# Shaping an antibody Fv against an archaeal OB-fold protein

The target is a Zn-ribbon domain-containing OB-fold protein from Archaea.

Target sequence: MERFFEELGRRRFMVPRCVECGKYIYPPRDFCPFCNSRRTEWVEVEGEGTLYAFTTNPEGLHFAGKTVGIVELKEGFKVFSLINASIDELEVGQPVKLEFTEVDLGGERKIILHSFTPIQK

Starting Fv, with VH and VL each numbered sequentially: VH: EVQLVESGGALVQPGRSLRLSCAASGFTYNNGEMHWVRQAPGKGLEWVSGINEDGSKTGYADSVKGRFTISRDNAKNSLYLQVNSLRAEDTALYYCVKYEPTDDSSEYFILSTEYWGQGTLVTVSS VL: DIVMTQFPLSLPVTPGEPASISCRSSQSLQFVDGLYLLDWYLQKPGQSPQLLIYLASYRDSGVPDRFSGSGSGTDFTLKISRVEAEDVGVYYCMQYLSLYTFGQGTRLEIK

Predicted structure:
């Protein structure tokens, strides 16, 4: 996980991929949970996917009206992430593309996270 | 220099009302959340109420919902808490807390940095 | 409302020994994969609370590296690898996923 967030800070969505079976490992681990191999390599994902589920937190102060969701990537795994659209604009199954969003934590603390934006047409 | 100065605490009888105030100064950006957190004598911290940067969203703990009203005046950099129908269990030191963003360039804020005042004491005694 | 429960409520320690404080939430504090909206605070005697750990595991600036936070989902831990006299006070976890809720506090004392 530490390398994963370091690479996000460089605006790169990197995950391990199993050398033996070729599957992408998410959340990142040092072994393949599918075939138990410890032979893995870090690769960058393309970031194209479809919206699997989404929701908002109507009672939060800093998250009121913000959308989060589950994206199914072409690489074959699901990511829980920010969605760069209002909840009224979204449907399950629509195509989305990876972006990077800066989140301000205050006190000179910022992080860069993956986020996903609907692809038009 | 950042400062938060609370006022309006007093000794009052149950069922009475008070208006607590917090004057904020020295902050660069006015897009931070502001909150009231209280601590009864010898007890733990309890979040009471919060308000977002422009006052469009507010939140309350269940223990004060319907009795307390939070507001802010950004022209005066001030936070208020109207505390009505006071009960003995509302006796506490009331802290003003402000979260301030790092700058104005971020699209999202999850504010965990805070500045705390010294508190204003509300005592409700029968 | 999300309920936060701390264990233990009182923690006497010998200087130089490790300490471990647990916090459990009534529901997952996950914001996105790998990030949890949970802070740890220390309130030293006679002082306002100060932030130690944010996002469950990130140390605030100036916090000694003997403090570490870990956990996921609903279970979180603050560890102090070697307790020092200045670490005395009450430790609180706080969730900020849905409004704000503090745990009850853990009083750390030197025995």
């Amino acid at each position: 996980m530490e390398r994963f967030f370091e690479e996000l800070g460089r605006r790169r969505f990197m995950v391990p991929r199993c050398v033996e079976c070729g599957k992408y490992i998410y959340p990142p681990r040092d072994f393949c949970p599918f075939c138990n191999s410890r032979r893995t390599e870090w690769v960058e994902v393309e970031g194209e996917g479809t919206l699997y589920a989404f929701t908002t937190n109507p009672e939060g102060l800093h998250f009121a009206g913000k959308t989060v969701g589950i994206v199914e990537l072409k690489e074959g795994f699901k990511v829980f992430s920010l969605i760069n659209a209002s909840i009224d604009e979204l449907e399950v199954g629509q195509p989305v593309k990876l972006e990077f969003t800066e989140v301000d934590l205050g006190g000179e603390r910022k992080i860069i996270l993956h986020s996903f934006t609907p692809i038009q047409k | 220099e950042v400062q938060l100065v609370e006022s309006g605490g007093a000794l009052v009888q149950p069922g009475r009302s008070l208006r607590l105030s917090c004057a904020a100064s020295g902050f660069t950006y006015n897009n931070g959340e502001m909150h009231w957190v209280r601590q009864a004598p010898g007890k733990g911290l309890e979040w009471v109420s919060g308000i977002n940067e422009d006052g469009s969203k507010t939140g309350y703990a269940d223990s004060v919902k319907g009795r307390f009203t939070i507001s802010r005046d950004n022209a005066k950099n001030s936070l208020y808490l109207q505390v009505n129908s006071l009960r003995a269990e509302d006796t506490a030191l009331y802290y003003c807390v402000k979260y301030e963003p790092t700058d104005d360039s971020s699209e999202y804020f999850i504010l965990s940095t805070e500045y705390w005042g010294q508190g204003t004491l509300v005592t409700v005694s029968s | 409302d999300i309920v936060m429960t701390q264990f233990p409520l009182s923690l006497p320690v010998t200087p130089g020994e490790p300490a471990s404080i647990s916090c459990r939430s009534s529901q997952s504090l996950q914001f996105v994969d790998g990030l949890y909206l949970l802070d740890w605070y220390l309130q030293k005697p006679g002082q306002s609370p100060q932030l130690l750990i944010y996002l469950a595991s990130y140390r605030d600036s100036g916090v000694p590296d003997r403090f570490s936070g870990s956990g996921s989902g609903t279970d979180f831990t603050l560890k102090i690898s070697r307790v020092e006299a200045e670490d005395v006070g009450v430790y609180y976890c706080m969730q900020y996923l849905s409004l704000y809720t503090f745990g009850q506090g853990t009083r750390l004392e030197i025995k």

All structures and binding outcomes here are computed predictions, not measurements.

## The VL loops

The first mutant, VL Y96→I in CDR-L3, leaves the modelled interaction about the same. Neither tyrosine nor isoleucine makes lasting contact with the target, so there is apparently little to gain or lose. The starting design stays.

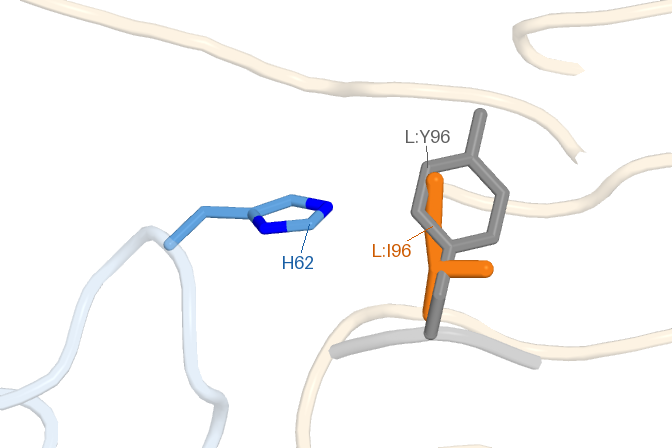
VL Y96→I near target H62, with the old side chain gray, the new one orange and target residues blue. Each close-up shows one of several predicted models, with close polar atoms joined by dashes; the text counts only contacts that most of the models share.

With VL D33→N in CDR-L1, the modelled interaction gets weaker. Aspartate touches target Y26 and F80, hydrogen-bonding to Y26 and to the F80 backbone. Asparagine, similar in shape but uncharged, keeps Y26 and loses F80, which suggests that those backbone bonds help anchor the loop. VL D33 is retained.

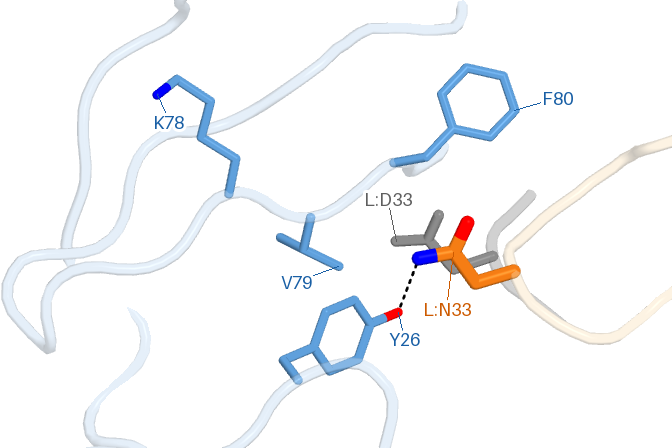
VL D33→N beside target Y26, K78, V79 and F80.

## The base of CDR-H3

VH S112→Y is expected to make a much weaker binder. Serine only grazes target L105 and R109, and tyrosine finds no stable partner. Elsewhere, VL L97 loses its backbone hydrogen bond to target N57, while VL Y100 meets target L61. The ring may be too bulky for the original pose, and the swap is dropped.

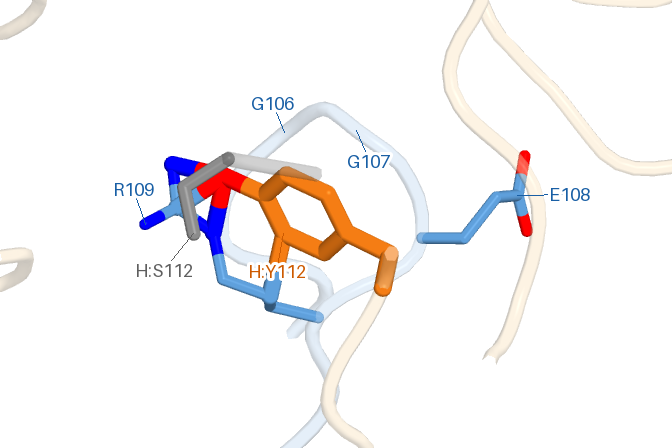
VH S112→Y near target G106 through R109, with the old binder laid onto the new pose.

Next door, VH T113→Y makes little difference to predicted binding. Neither residue engages the target. New CDR-H3 contacts around target G106 and G107 may offset those CDR-L1 loses with target F5, F80 and L113. Threonine stays.

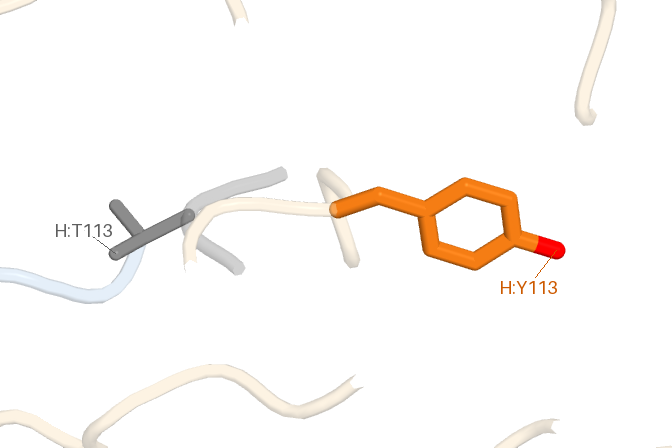
VH T113→Y, with the old binder laid onto the new pose and no target residue close enough to draw.

## The middle of CDR-L1 and CDR-H3

VL F31→L strengthens the modelled interaction and becomes the best design so far. Phenylalanine lies against target F63, L82 and L113. Leucine keeps only F63, while nearby VL L35 gains target I111. The shorter contact list does not itself explain the gain, but a smaller hydrophobic group may let CDR-L1 settle more comfortably.

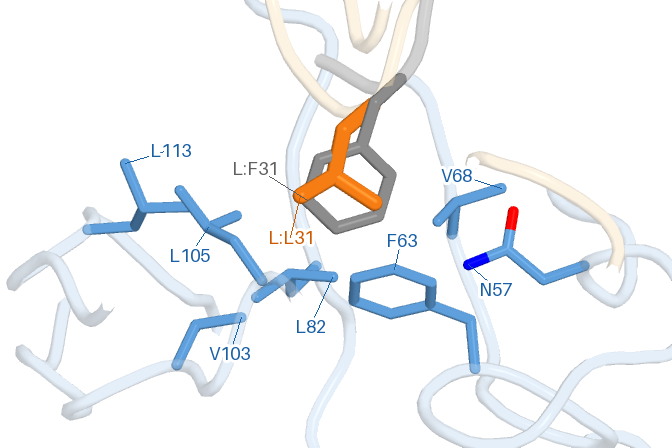
VL F31→L among target F63, L82, L113 and their neighbours.

On that background, VH E107→D leaves predicted binding essentially unchanged and is set aside. Glutamate forms a salt bridge with target R10, which aspartate, one carbon shorter, fails to maintain. The bridge seems to contribute little, as is common when water competes for charged groups.

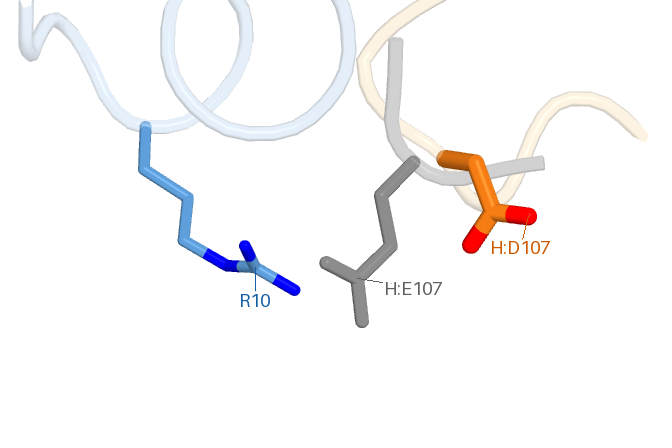
VH E107→D near target R10.

The VL V32→F mutant is expected to be a weaker binder. Phenylalanine keeps valine's contacts with target S81, L113 and H114 and adds F80. However, VL Q30 leaves target F80, and VL D33 loses its backbone-to-backbone bond there. The larger side chain probably displaces its neighbours, and valine stays.

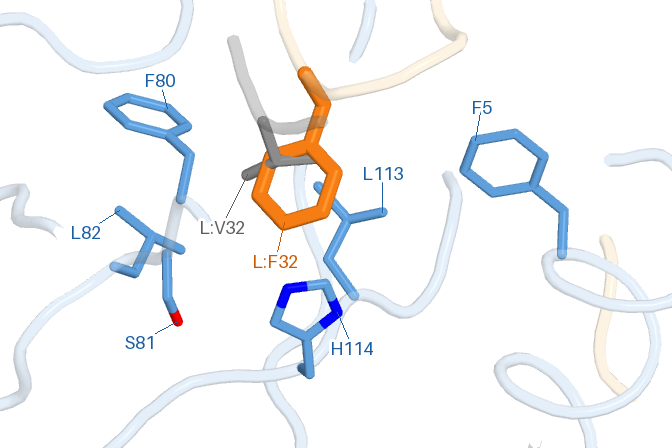
VL V32→F against target F80, S81, L113 and H114.

## CDR-L3 and the target loop around L61

With VL L99→N, the modelled interaction gets stronger. Leucine simply rests against target G60. Asparagine does too, but also hydrogen-bonds to the backbone of target L61, and an amide plausibly suits the available backbone groups of this loop. Further contacts appear, including VL L97 with target F63 and VL V32 with target L82. The swap joins VL F31→L in the best design so far.

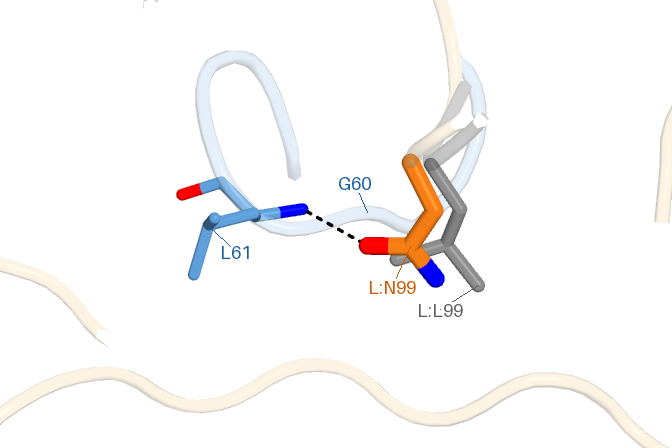
VL L99→N beside target G60 and L61.

The adjacent swap, VL Y100→S, weakens the modelled interaction and is discarded. Tyrosine leans on target H62, whereas serine holds no contact. VH E33 and E53 also end up near the similarly charged target D104, so both lost packing and repulsion may contribute.

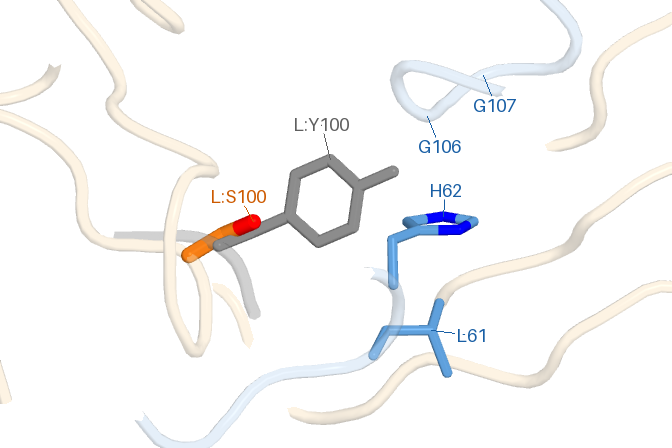
VL Y100→S near target L61, H62, G106 and G107.

## CDR-L1 and CDR-H1

VL Q30→F is expected to give a weaker binder. Both side chains touch target F80, so the ring gains no new partner. Meanwhile, VL L31 trades target F63 for L113, and VL V32 trades target S81 and L82 for F5. The loop seems to sit less favorably, and glutamine is kept.

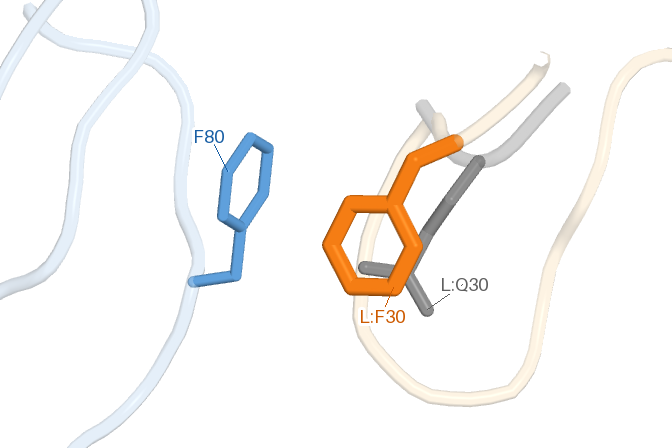
VL Q30→F next to target F80.

The modelled interaction also gets weaker with VL L35→Y. Tyrosine retains leucine's contacts with target F5, I111 and L113 and reaches L8 as well. Its bulk may unsettle other loops, since VH Y108 loses target F5 and VL L97 loses target F63. Leucine remains.

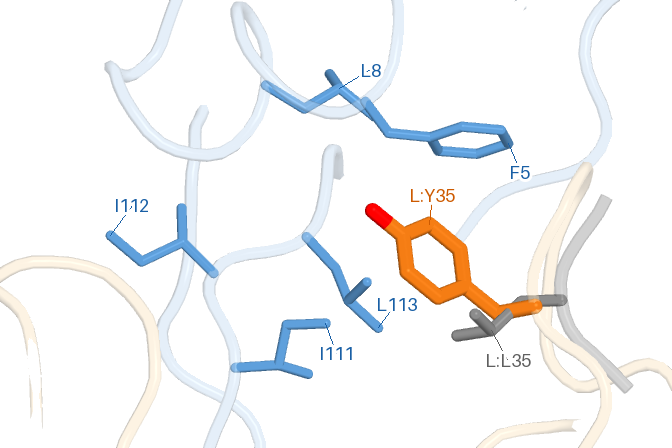
VL L35→Y among target F5, L8, I111 and L113.

In CDR-H1, VH Y29→N is expected to bind about as well as the best design so far. Tyrosine's packing against target E108 gives way to a hydrogen bond with the same residue. The exchange appears even and is not carried forward.

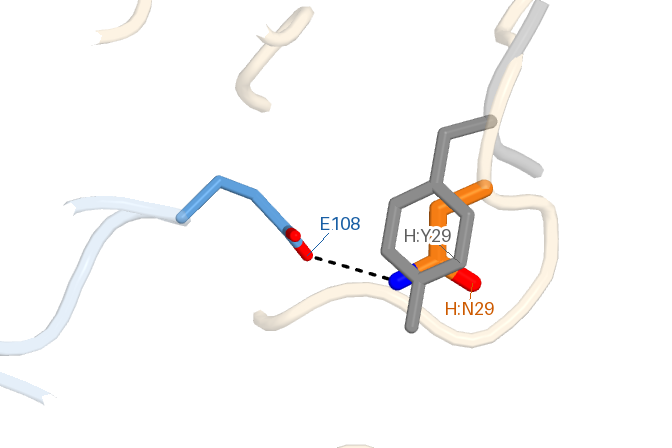
VH Y29→N beside target E108.

VL L31→F, which restores the starting residue with VL N99 now present, weakens the modelled interaction. Leucine touches only target F63, while phenylalanine also reaches L82, V103, L105 and L113. Yet VL V32 loses target L82, hinting at competition for space. Leucine is favored in both backgrounds and stays: touching more residues need not mean fitting better.

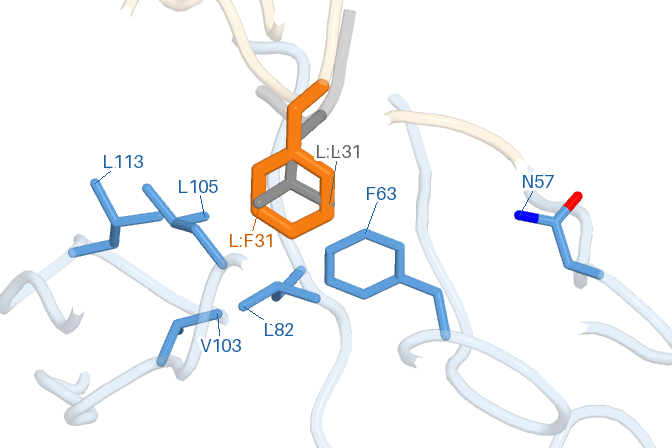
VL L31→F among target F63, L82, V103, L105 and L113.

## CDR-H3 and CDR-H2

Predicted binding holds steady with VH I110→Y. Both residues lie against target K110 and form a backbone-to-backbone hydrogen bond with it. That bond uses no side-chain atoms, which may explain the tolerance. Isoleucine is kept.

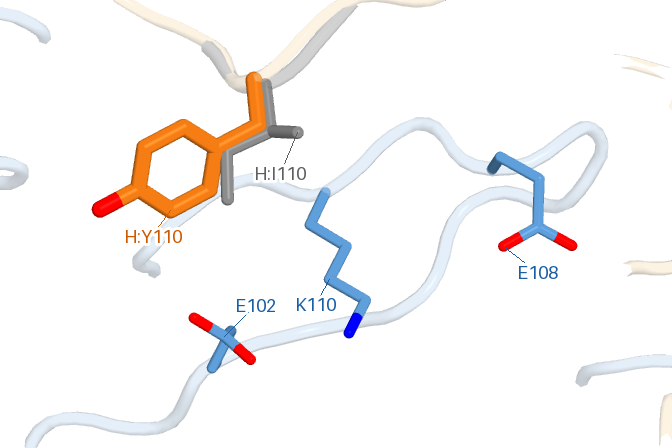
VH I110→Y near target E102, E108 and K110.

VH G59→Q in CDR-H2 makes the modelled interaction weaker. Glycine scarcely reaches target L61, whereas glutamine presses against both G60 and L61. VL L97, however, loses target P58 and F63. The added side chain may disturb the hold of CDR-L3 on the same target loop, and it is not adopted.

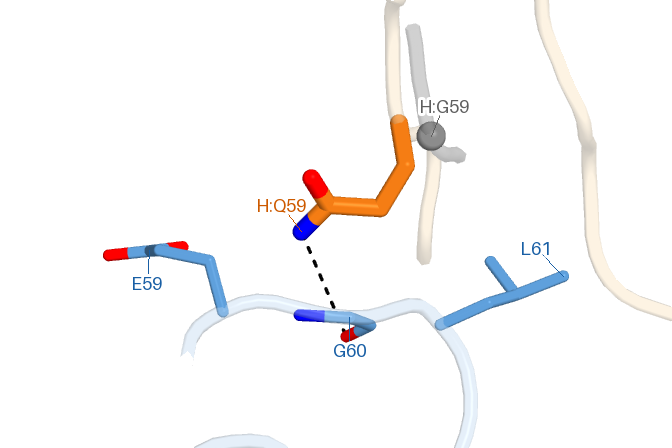
VH G59→Q beside target E59, G60 and L61.

## CDR-L2 and CDR-L1

VL Y58→K in CDR-L2 brings no clear change in the modelled interaction. Tyrosine brushes target F5, and lysine instead forms a salt bridge with target E2. As at target R10, a charge pair on this helix appears to be worth little. Tyrosine stays.

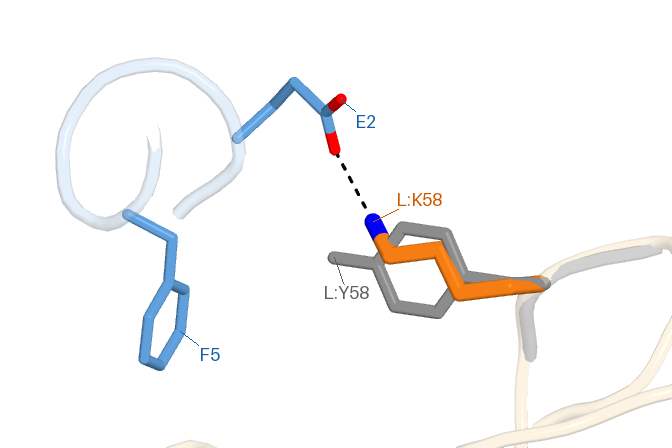
VL Y58→K near target E2 and F5.

The VL V32→M mutant is expected to be a weaker binder and is dropped. Methionine keeps target L113 and H114 but exchanges S81 and L82 for F80. As with phenylalanine here, VL D33 loses its backbone-to-backbone bond with target F80, suggesting that extra size is costly even in a flexible side chain.

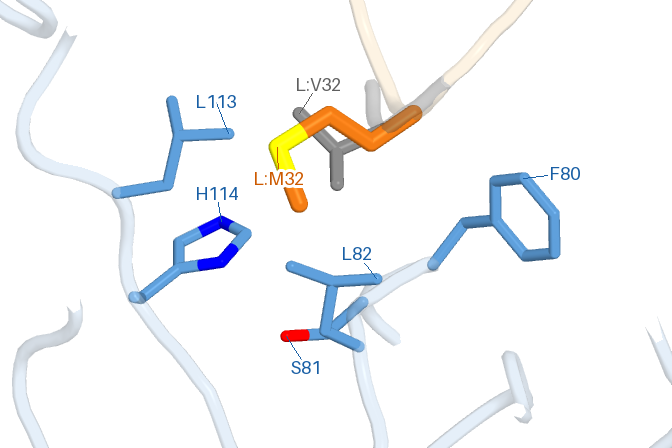
VL V32→M against target F80, S81, L82, L113 and H114.

## The whole interface

The best design overall is VL F31→L + VL L99→N. It is expected to be a much stronger binder than the start, and its interface is predicted with confidence.

Final sequences: VH: EVQLVESGGALVQPGRSLRLSCAASGFTYNNGEMHWVRQAPGKGLEWVSGINEDGSKTGYADSVKGRFTISRDNAKNSLYLQVNSLRAEDTALYYCVKYEPTDDSSEYFILSTEYWGQGTLVTVSS VL: DIVMTQFPLSLPVTPGEPASISCRSSQSLQLVDGLYLLDWYLQKPGQSPQLLIYLASYRDSGVPDRFSGSGSGTDFTLKISRVEAEDVGVYYCMQYLSNYTFGQGTRLEIK

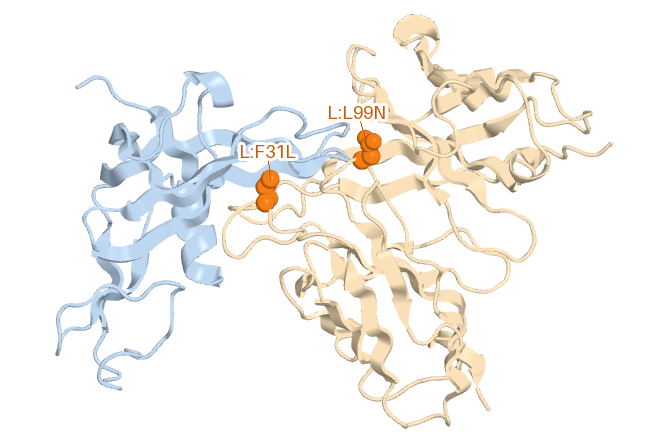
The final complex, with the target pale blue, the binder pale orange and the changed side chains, VL L31 and N99, as orange spheres.

The predictions favor a CDR-L1 with modest hydrophobic side chains: VL L31 on target F63, VL V32 against target S81, L82, L113 and H114, and VL L35 on target F5, I111 and L113. Beside them, VL Q30 touches target F80, while VL D33 bonds to target Y26 and the F80 backbone. In CDR-L3, they favor a small amide at VL 99 for the backbone of target L61, and a tyrosine at VL 100 against target H62.

They disfavor added bulk at VL 30, 31, 32 and 35, at VH 59 and especially at VH 112, as well as asparagine in place of VL D33 or serine in place of VL Y100. Salt bridges to target E2 or R10 make little predicted difference. In these models, the target rewards snug packing and hydrogen bonds to its backbone more than large side chains that reach extra residues.